The target is an alkylhydroperoxidase AhpD family core domain-containing protein from Pseudomonadota.

Target sequence: MFALLDPATTTGQAGDLLAQTQKQLGRTPNLYRAMANSPAALAGYLAFRDQLQHGVLDVRMRERIALLTAQLNHCDYCVAAHVFRGQKIGMSADDLNDTRHGRSTDPRIHAALTFVAAQLNGRGHAEAAARDALFAQGWSEAEAGEIVAHVALNVLSNYFKQLAEPALDFPVPPDLLP

Starting minibinder: GLSREERLQYEIHRQADKVAENHKDQMEDREVMYRIMYHVQPVYENVVEPDTGETSEEELEARIKAEMEAFDERLAQ

Predicted starting complex, target first:
Amino acid sequence: MFALLDPATTTGQAGDLLAQTQKQLGRTPNLYRAMANSPAALAGYLAFRDQLQHGVLDVRMRERIALLTAQLNHCDYCVAAHVFRGQKIGMSADDLNDTRHGRSTDPRIHAALTFVAAQLNGRGHAEAAARDALFAQGWSEAEAGEIVAHVALNVLSNYFKQLAEPALDFPVPPDLLP
Amino acid sequence: GLSREERLQYEIHRQADKVAENHKDQMEDREVMYRIMYHVQPVYENVVEPDTGETSEEELEARIKAEMEAFDERLAQ
Repeated sequence: MFALLDPATTTGQAGDLLAQTQKQLGRTPNLYRAMANSPAALAGYLAFRDQLQHGVLDVRMRERIALLTAQLNHCDYCVAAHVFRGQKIGMSADDLNDTRHGRSTDPRIHAALTFVAAQLNGRGHAEAAARDALFAQGWSEAEAGEIVAHVALNVLSNYFKQLAEPALDFPVPPDLLP
Repeated sequence: GLSREERLQYEIHRQADKVAENHKDQMEDREVMYRIMYHVQPVYENVVEPDTGETSEEELEARIKAEMEAFDERLAQ
């Protein structure tokens, strides 16, 4: 069984990161307790996440990338988490469902989701057509780079959830489970 | 139909939606969003998990509402 470090007894860099999280969020997420077995992995993940929050993609696009990545990586709990977050930032049920299938009624967003799927399905070797379509819809190089970065960020968290199988620490309404 | 536990879970999420609406201008802040998300679990643990069926559903819903309102006030600070 993969260990979830206890914030109350963990010392050193891992302990500091978990304590900071507890102060900021009121809880220490089980995912971070799993990552803390490698302080470098947790610190790197949090730094990467925090920098991307200040990037050029809006919050809805970031959640769309996260949701589709989780869907294609078959991380059911990750899908449920991003559906929950999407609802709280005002994404409609239709938007969320379309996103899970790599679709959008907005052609610009649709091109980005196609690019996300191409990245994941090709293990980084996205077809030139998907990249060309992305730029044809007016996405910048900075935005394209951040789409790639967000895919990688979510693959990391999806893979940690599959490795550690942490107990779910946020309830999901029954009808939101995939 | 929904079980008693499922109805109480939906009440928690309904109250969480109200908190999120009260702070909608801050929902792009990951800290605010995560605080709301992770507070749902303690409410479930305190009200729904220990339920034996002896307390009315209406009273449990009132407890859920009270806990979420207290949280909402703390979040506004």

All structures and binding outcomes here are computed, not measured.

Introducing V40L into the binder lowers its predicted affinity for the target. V40, on helix 2, rests against the target's F84 and P171. Leucine keeps the hydrophobic character and changes the shape, but this design has no reliable model to show why that matters. The starting design remains the running best.

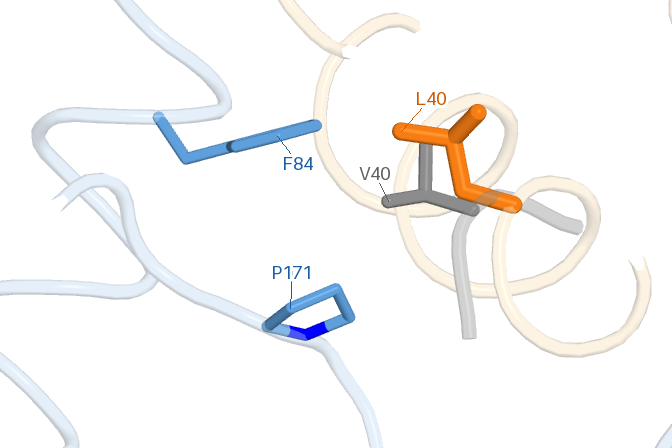
V40L overlaid on the earlier pose, with the old side chain gray, the new one orange, and target residues F84 and P171 blue. Throughout, dashed lines are the polar contacts of just the one model drawn; the text counts only contacts that most of the models share.

Here's the takeaway for Y10E: predicted binding holds about steady. On helix 1, Y10 lies along the target's P173, P174 and D175, and hydrogen bonds to the side chain and backbone of D175. The glutamate cannot be placed with confidence, so it is unclear why removing the ring costs so little. Y10 stays.

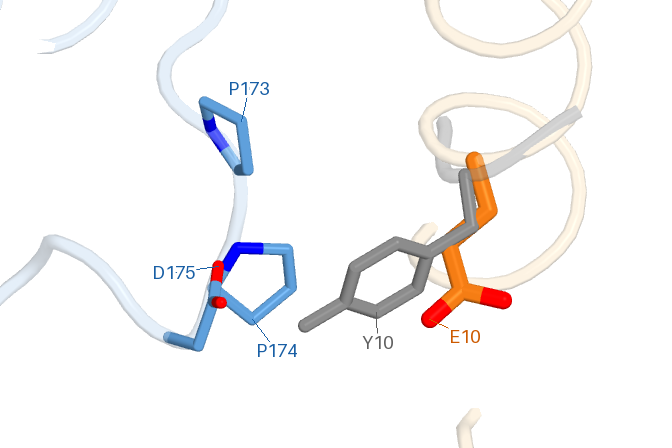
Y10E beside target residues P173, P174 and D175.

If the binder undergoes D29S, its complex with the target is expected to form less readily. D29 sits in the loop before helix 2 and only grazes the target's Q53, so direct contacts don't explain the drop. The aspartate is kept.

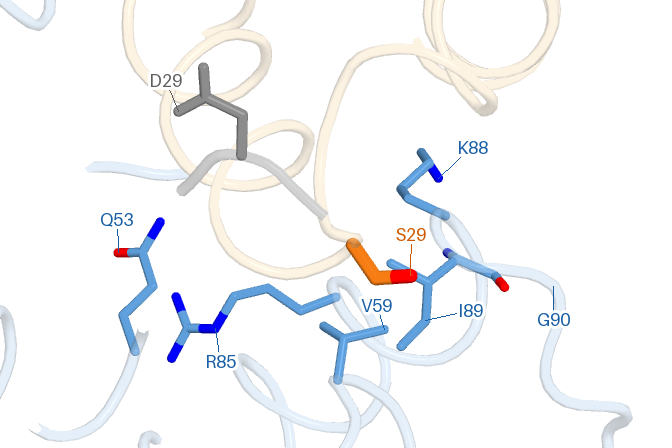
D29S overlaid on the earlier pose, near target Q53, V59, R85 and K88.

The predicted effect of Q41S+Y44G on binding, judged against the running best, is a reduction. On helix 2, Q41 fits against the target's D169, F170 and P171, while Y44 just brushes P171. Smaller side chains probably cover less of this loop, and glycine may loosen the helix, but neither substitution can be blamed alone. Both are dropped.

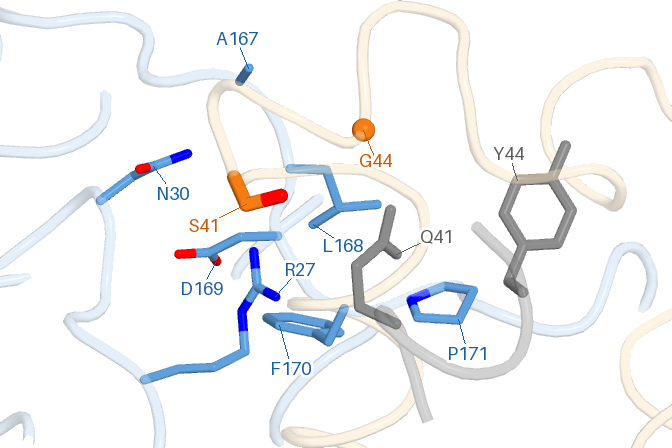
Q41S+Y44G overlaid on the earlier pose, with target R27, D169, F170 and P171.

Introducing Y38F lowers the binder's modelled affinity. Y38, on helix 2, contacts the target's R27, P29 and D169. Phenylalanine lacks only the hydroxyl, which suggests that a polar tip suits this partly charged patch, though there is no dependable structure of the variant to check. Tyrosine stays.

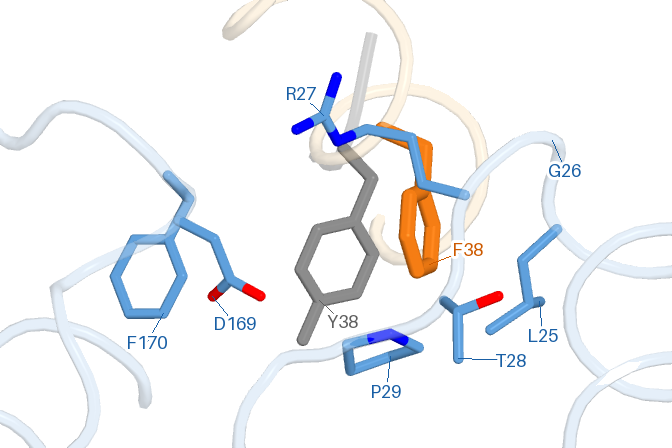
Y38F overlaid on the earlier pose, among target R27, P29 and D169.

For E31L, the takeaway is that predicted binding deteriorates. E31, early in helix 2, leans on the target's Q24. A greasy side chain may be a poorer neighbour for that polar amide, although the leucine's position is uncertain. The running best is unchanged.

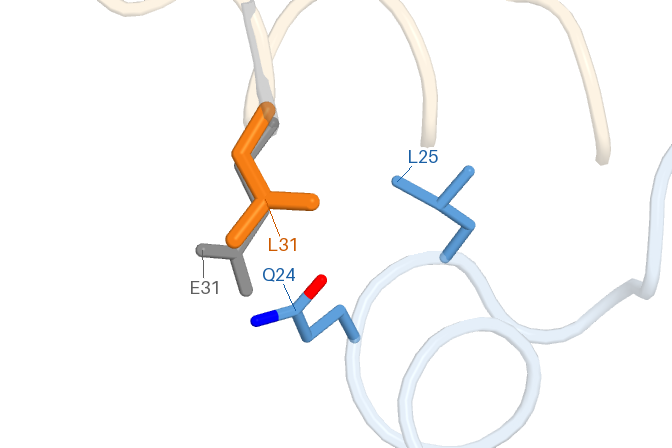
E31L overlaid on the earlier pose, next to target Q24 and L25.

With H13K+D17Y, the complex is predicted to form less readily. Both positions are on helix 1. H13 touches the target's F84 and P173 and hydrogen bonds to the backbone of P171, while D17 makes a salt bridge with the target's K88. Tyrosine cannot keep that charge pair, and lysine may fit poorly where the ring sat. Either could be responsible, and neither is kept.

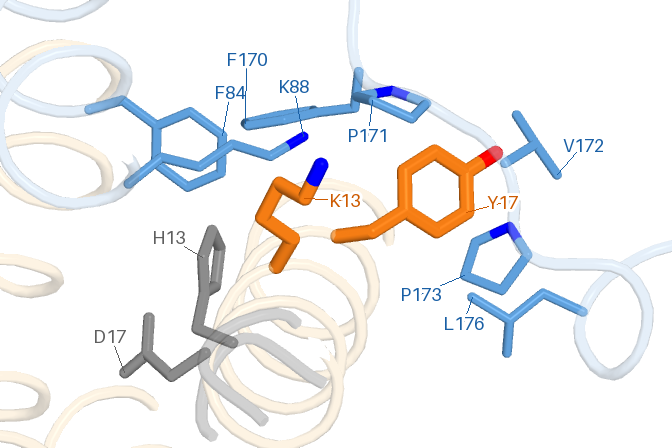
H13K+D17Y with target F84, K88, P171 and P173.

Against the running best, the computed effect of E6W+Q41H is a reduction in binding. E6, on helix 1, meets the target's P174, and Q41 lies against the target loop from D169 to P171. Both flexible side chains become rings, but no trustworthy pose emerges to show which is at fault. The pair is set aside.

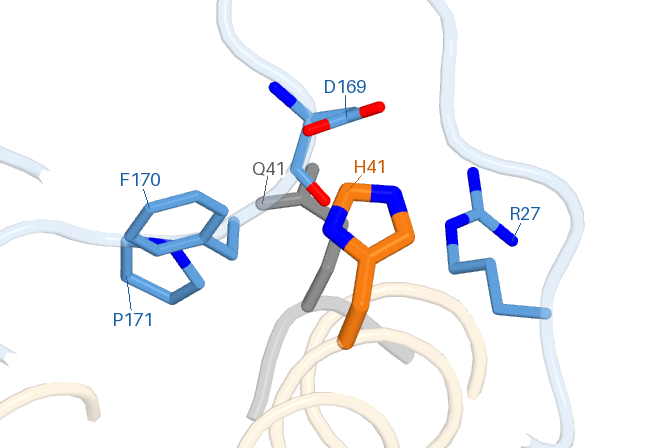
Q41H beside target R27, D169, F170 and P171.

Introducing Q9N leaves predicted affinity about where it was. Q9, on helix 1, makes only glancing contact with the target's P171, V172 and P174. The shorter asparagine hydrogen bonds to the backbone of V172, perhaps gaining little because it trades away a similar bond to water. It is not carried forward.

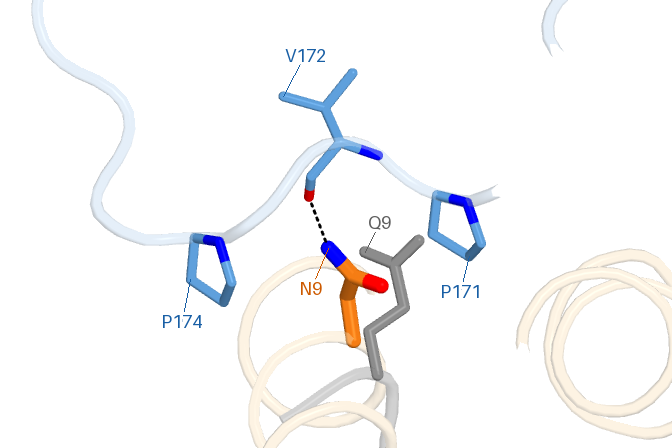
Q9N near target P171, V172 and P174.

Here's the takeaway for Y34D: predicted binding improves. Y34, on helix 2, lies against the target's L25 and R85. Aspartate keeps the L25 contact and forms a salt bridge with R85, so a complementary charge appears to serve better here than an aromatic ring. Elsewhere, binder Y38 reaches target L25, and binder E45 pairs with target R27. This design becomes the running best.

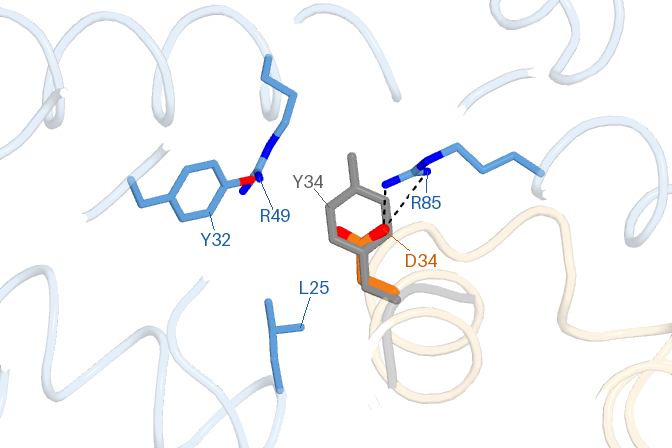
Y34D among target L25, Y32, R49 and R85.

If this binder undergoes V40M, the complex is expected to form far less readily. Valine's place is against the target's F84 and P171, a hydrophobic surface that could in principle suit methionine. The design gives no reliable bound structure, however, so the contacts leave this large loss unexplained. The running best still carries Y34D alone.

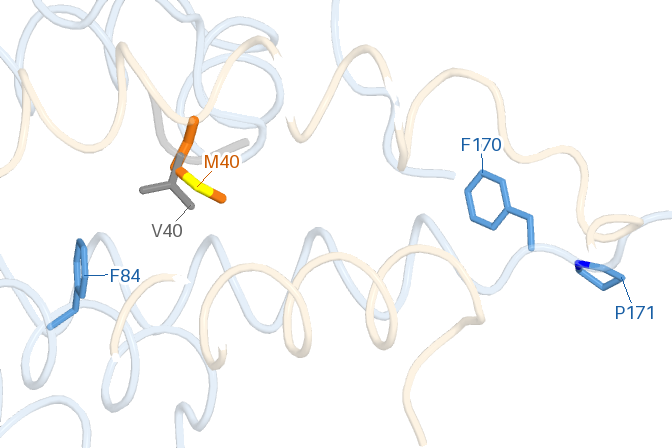
V40M facing target F84, F170 and P171.

The predicted effect of R30D on binding is an improvement. R30, at the start of helix 2, touches the target's R49 and Q53, which puts two positive charges close together. Aspartate keeps the Q53 contact and forms a salt bridge with target R85, while binder D34 gains one with R49. Trading repulsion for attraction plausibly outweighs the lost contact between binder E31 and target Q24. R30D joins Y34D in the running best.

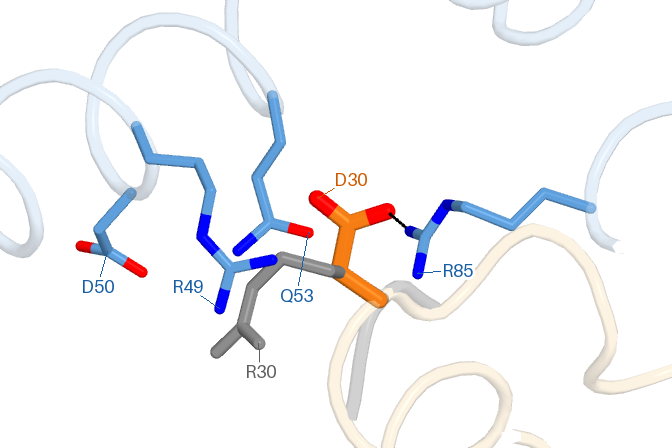
R30D with target R49, D50, Q53 and R85.

Introducing V40M into the binder that now carries R30D+Y34D raises its predicted affinity greatly. Valine touches the target's F84, F170 and P171, and methionine only F84 and P171, so local contacts don't account for the gain. Further off, binder E6 reaches target P178, and binder Q9 and Y10 engage target L177. Meanwhile, binder A16, A20 and M37 lose contact with target F84, K88 and R85, respectively.

Only R30D distinguishes this design from the earlier V40M design. One reading is that the added salt bridges settle helix 2 in a position where methionine becomes useful. V40M is carried forward.

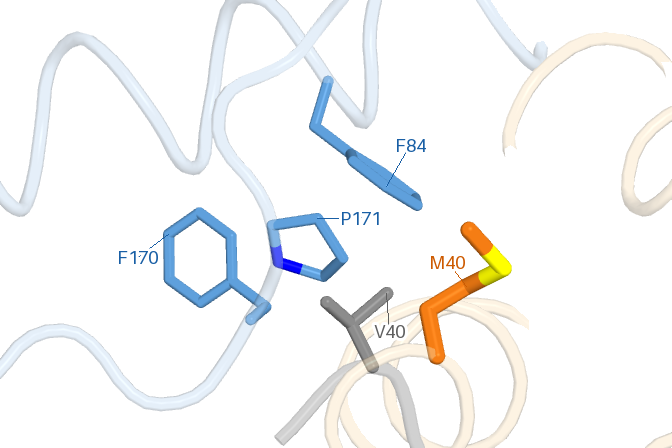
V40M alongside target F84, F170 and P171.

The takeaway for D17P+E28D is that predicted binding deteriorates sharply. D17 pairs with the target's K88, and the binder's loop residue E28 rests on target V59. Proline removes the charge and probably distorts helix 1, while the shorter aspartate may not reach V59. The two effects aren't separated and the bound geometry is uncertain. Both substitutions are discarded.

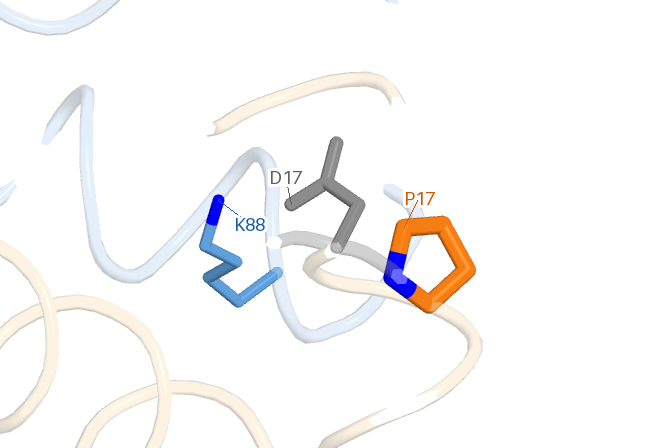
D17P overlaid on the earlier pose, opposite target K88.

If the binder takes on M37W, the complex is predicted to form far less readily. M37, on helix 2, nestles among the target's A81, F84 and F170. Tryptophan keeps those neighbours, adds Y77 and A80, and hydrogen bonds to Y77. Binder H13, M40 and Y44 also gain contact with F170, but helix 1 loses its hold on target L177 and P178. The bulky ring may shift the whole binder, so richer local contacts need not mean a better design. M37 stays.

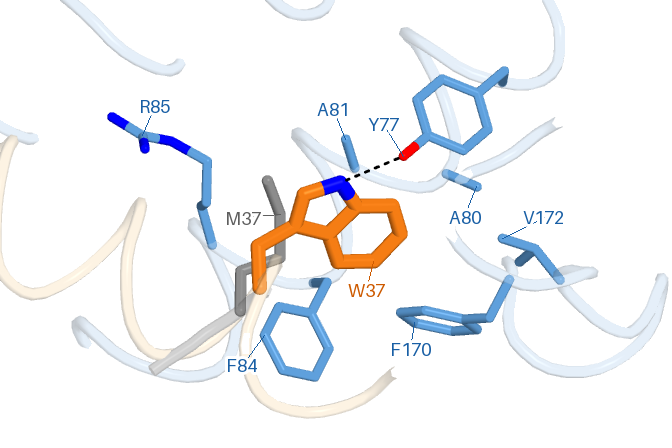
M37W among target Y77, A80, A81, F84 and F170.

Judged against the running best, the effect of Q9I+P42E is an improvement in predicted binding. Q9 touches the target's L177, whereas isoleucine settles against P171 and P173. On helix 2, glutamate turns P42's simple contact with target R27 into a salt bridge, and removing proline may also steady the helix. Binder E6 and Y10 move from target P178 and L177 back to the stretch from P173 to D175. Either substitution could supply the gain, and both are kept.

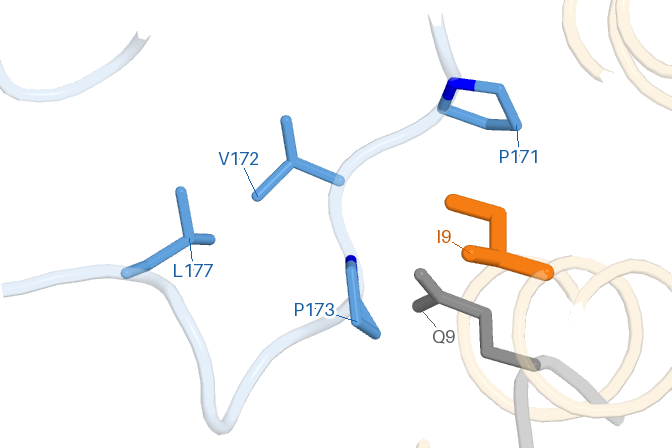
Q9I beside target P171, V172, P173 and L177.

The best design overall is Q9I+R30D+Y34D+V40M+P42E. It is predicted to bind far better than the start, and its interface is modelled with confidence.

Final sequence: GLSREERLIYEIHRQADKVAENHKDQMEDDEVMDRIMYHMQEVYENVVEPDTGETSEEELEARIKAEMEAFDERLAQ

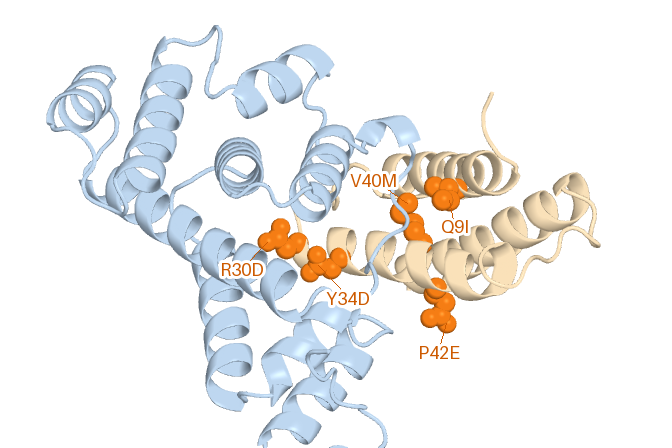
The final complex, with the target pale blue, the binder pale orange, and side chains that differ from the start as orange spheres.

The predictions favor acidic side chains facing this target's basic residues. Binder D30 and D34 pair with target R85, and D34 also with R49. Binder E42 and E45 pair with target R27, and binder D17 with target K88. D30 is favored even though it also lies near the target's acidic E63.

They also favor moderately sized hydrophobic side chains on the surface formed by the target's F84, F170, P171 and P173. The binder supplies M37, I9 (tested only together with E42) and M40, which helps only once D30 is present. Around these, the favored design keeps residues that combine packing with a polar group: H13, Y38 and Q41 along the target's loops, and E31 beside target Q24. Binder Y10 looks well connected, yet glutamate there fares about as well.

The predictions argue against arginine at binder position 30, tryptophan at 37, leucine at 31, serine at 29 and loss of the Y38 hydroxyl. Paired substitutions that disturb H13, D17 or Q41 also fare poorly. Leucine at 40 is unfavorable in the starting design, but that position is best judged with the charge pairs of helix 2 already in place.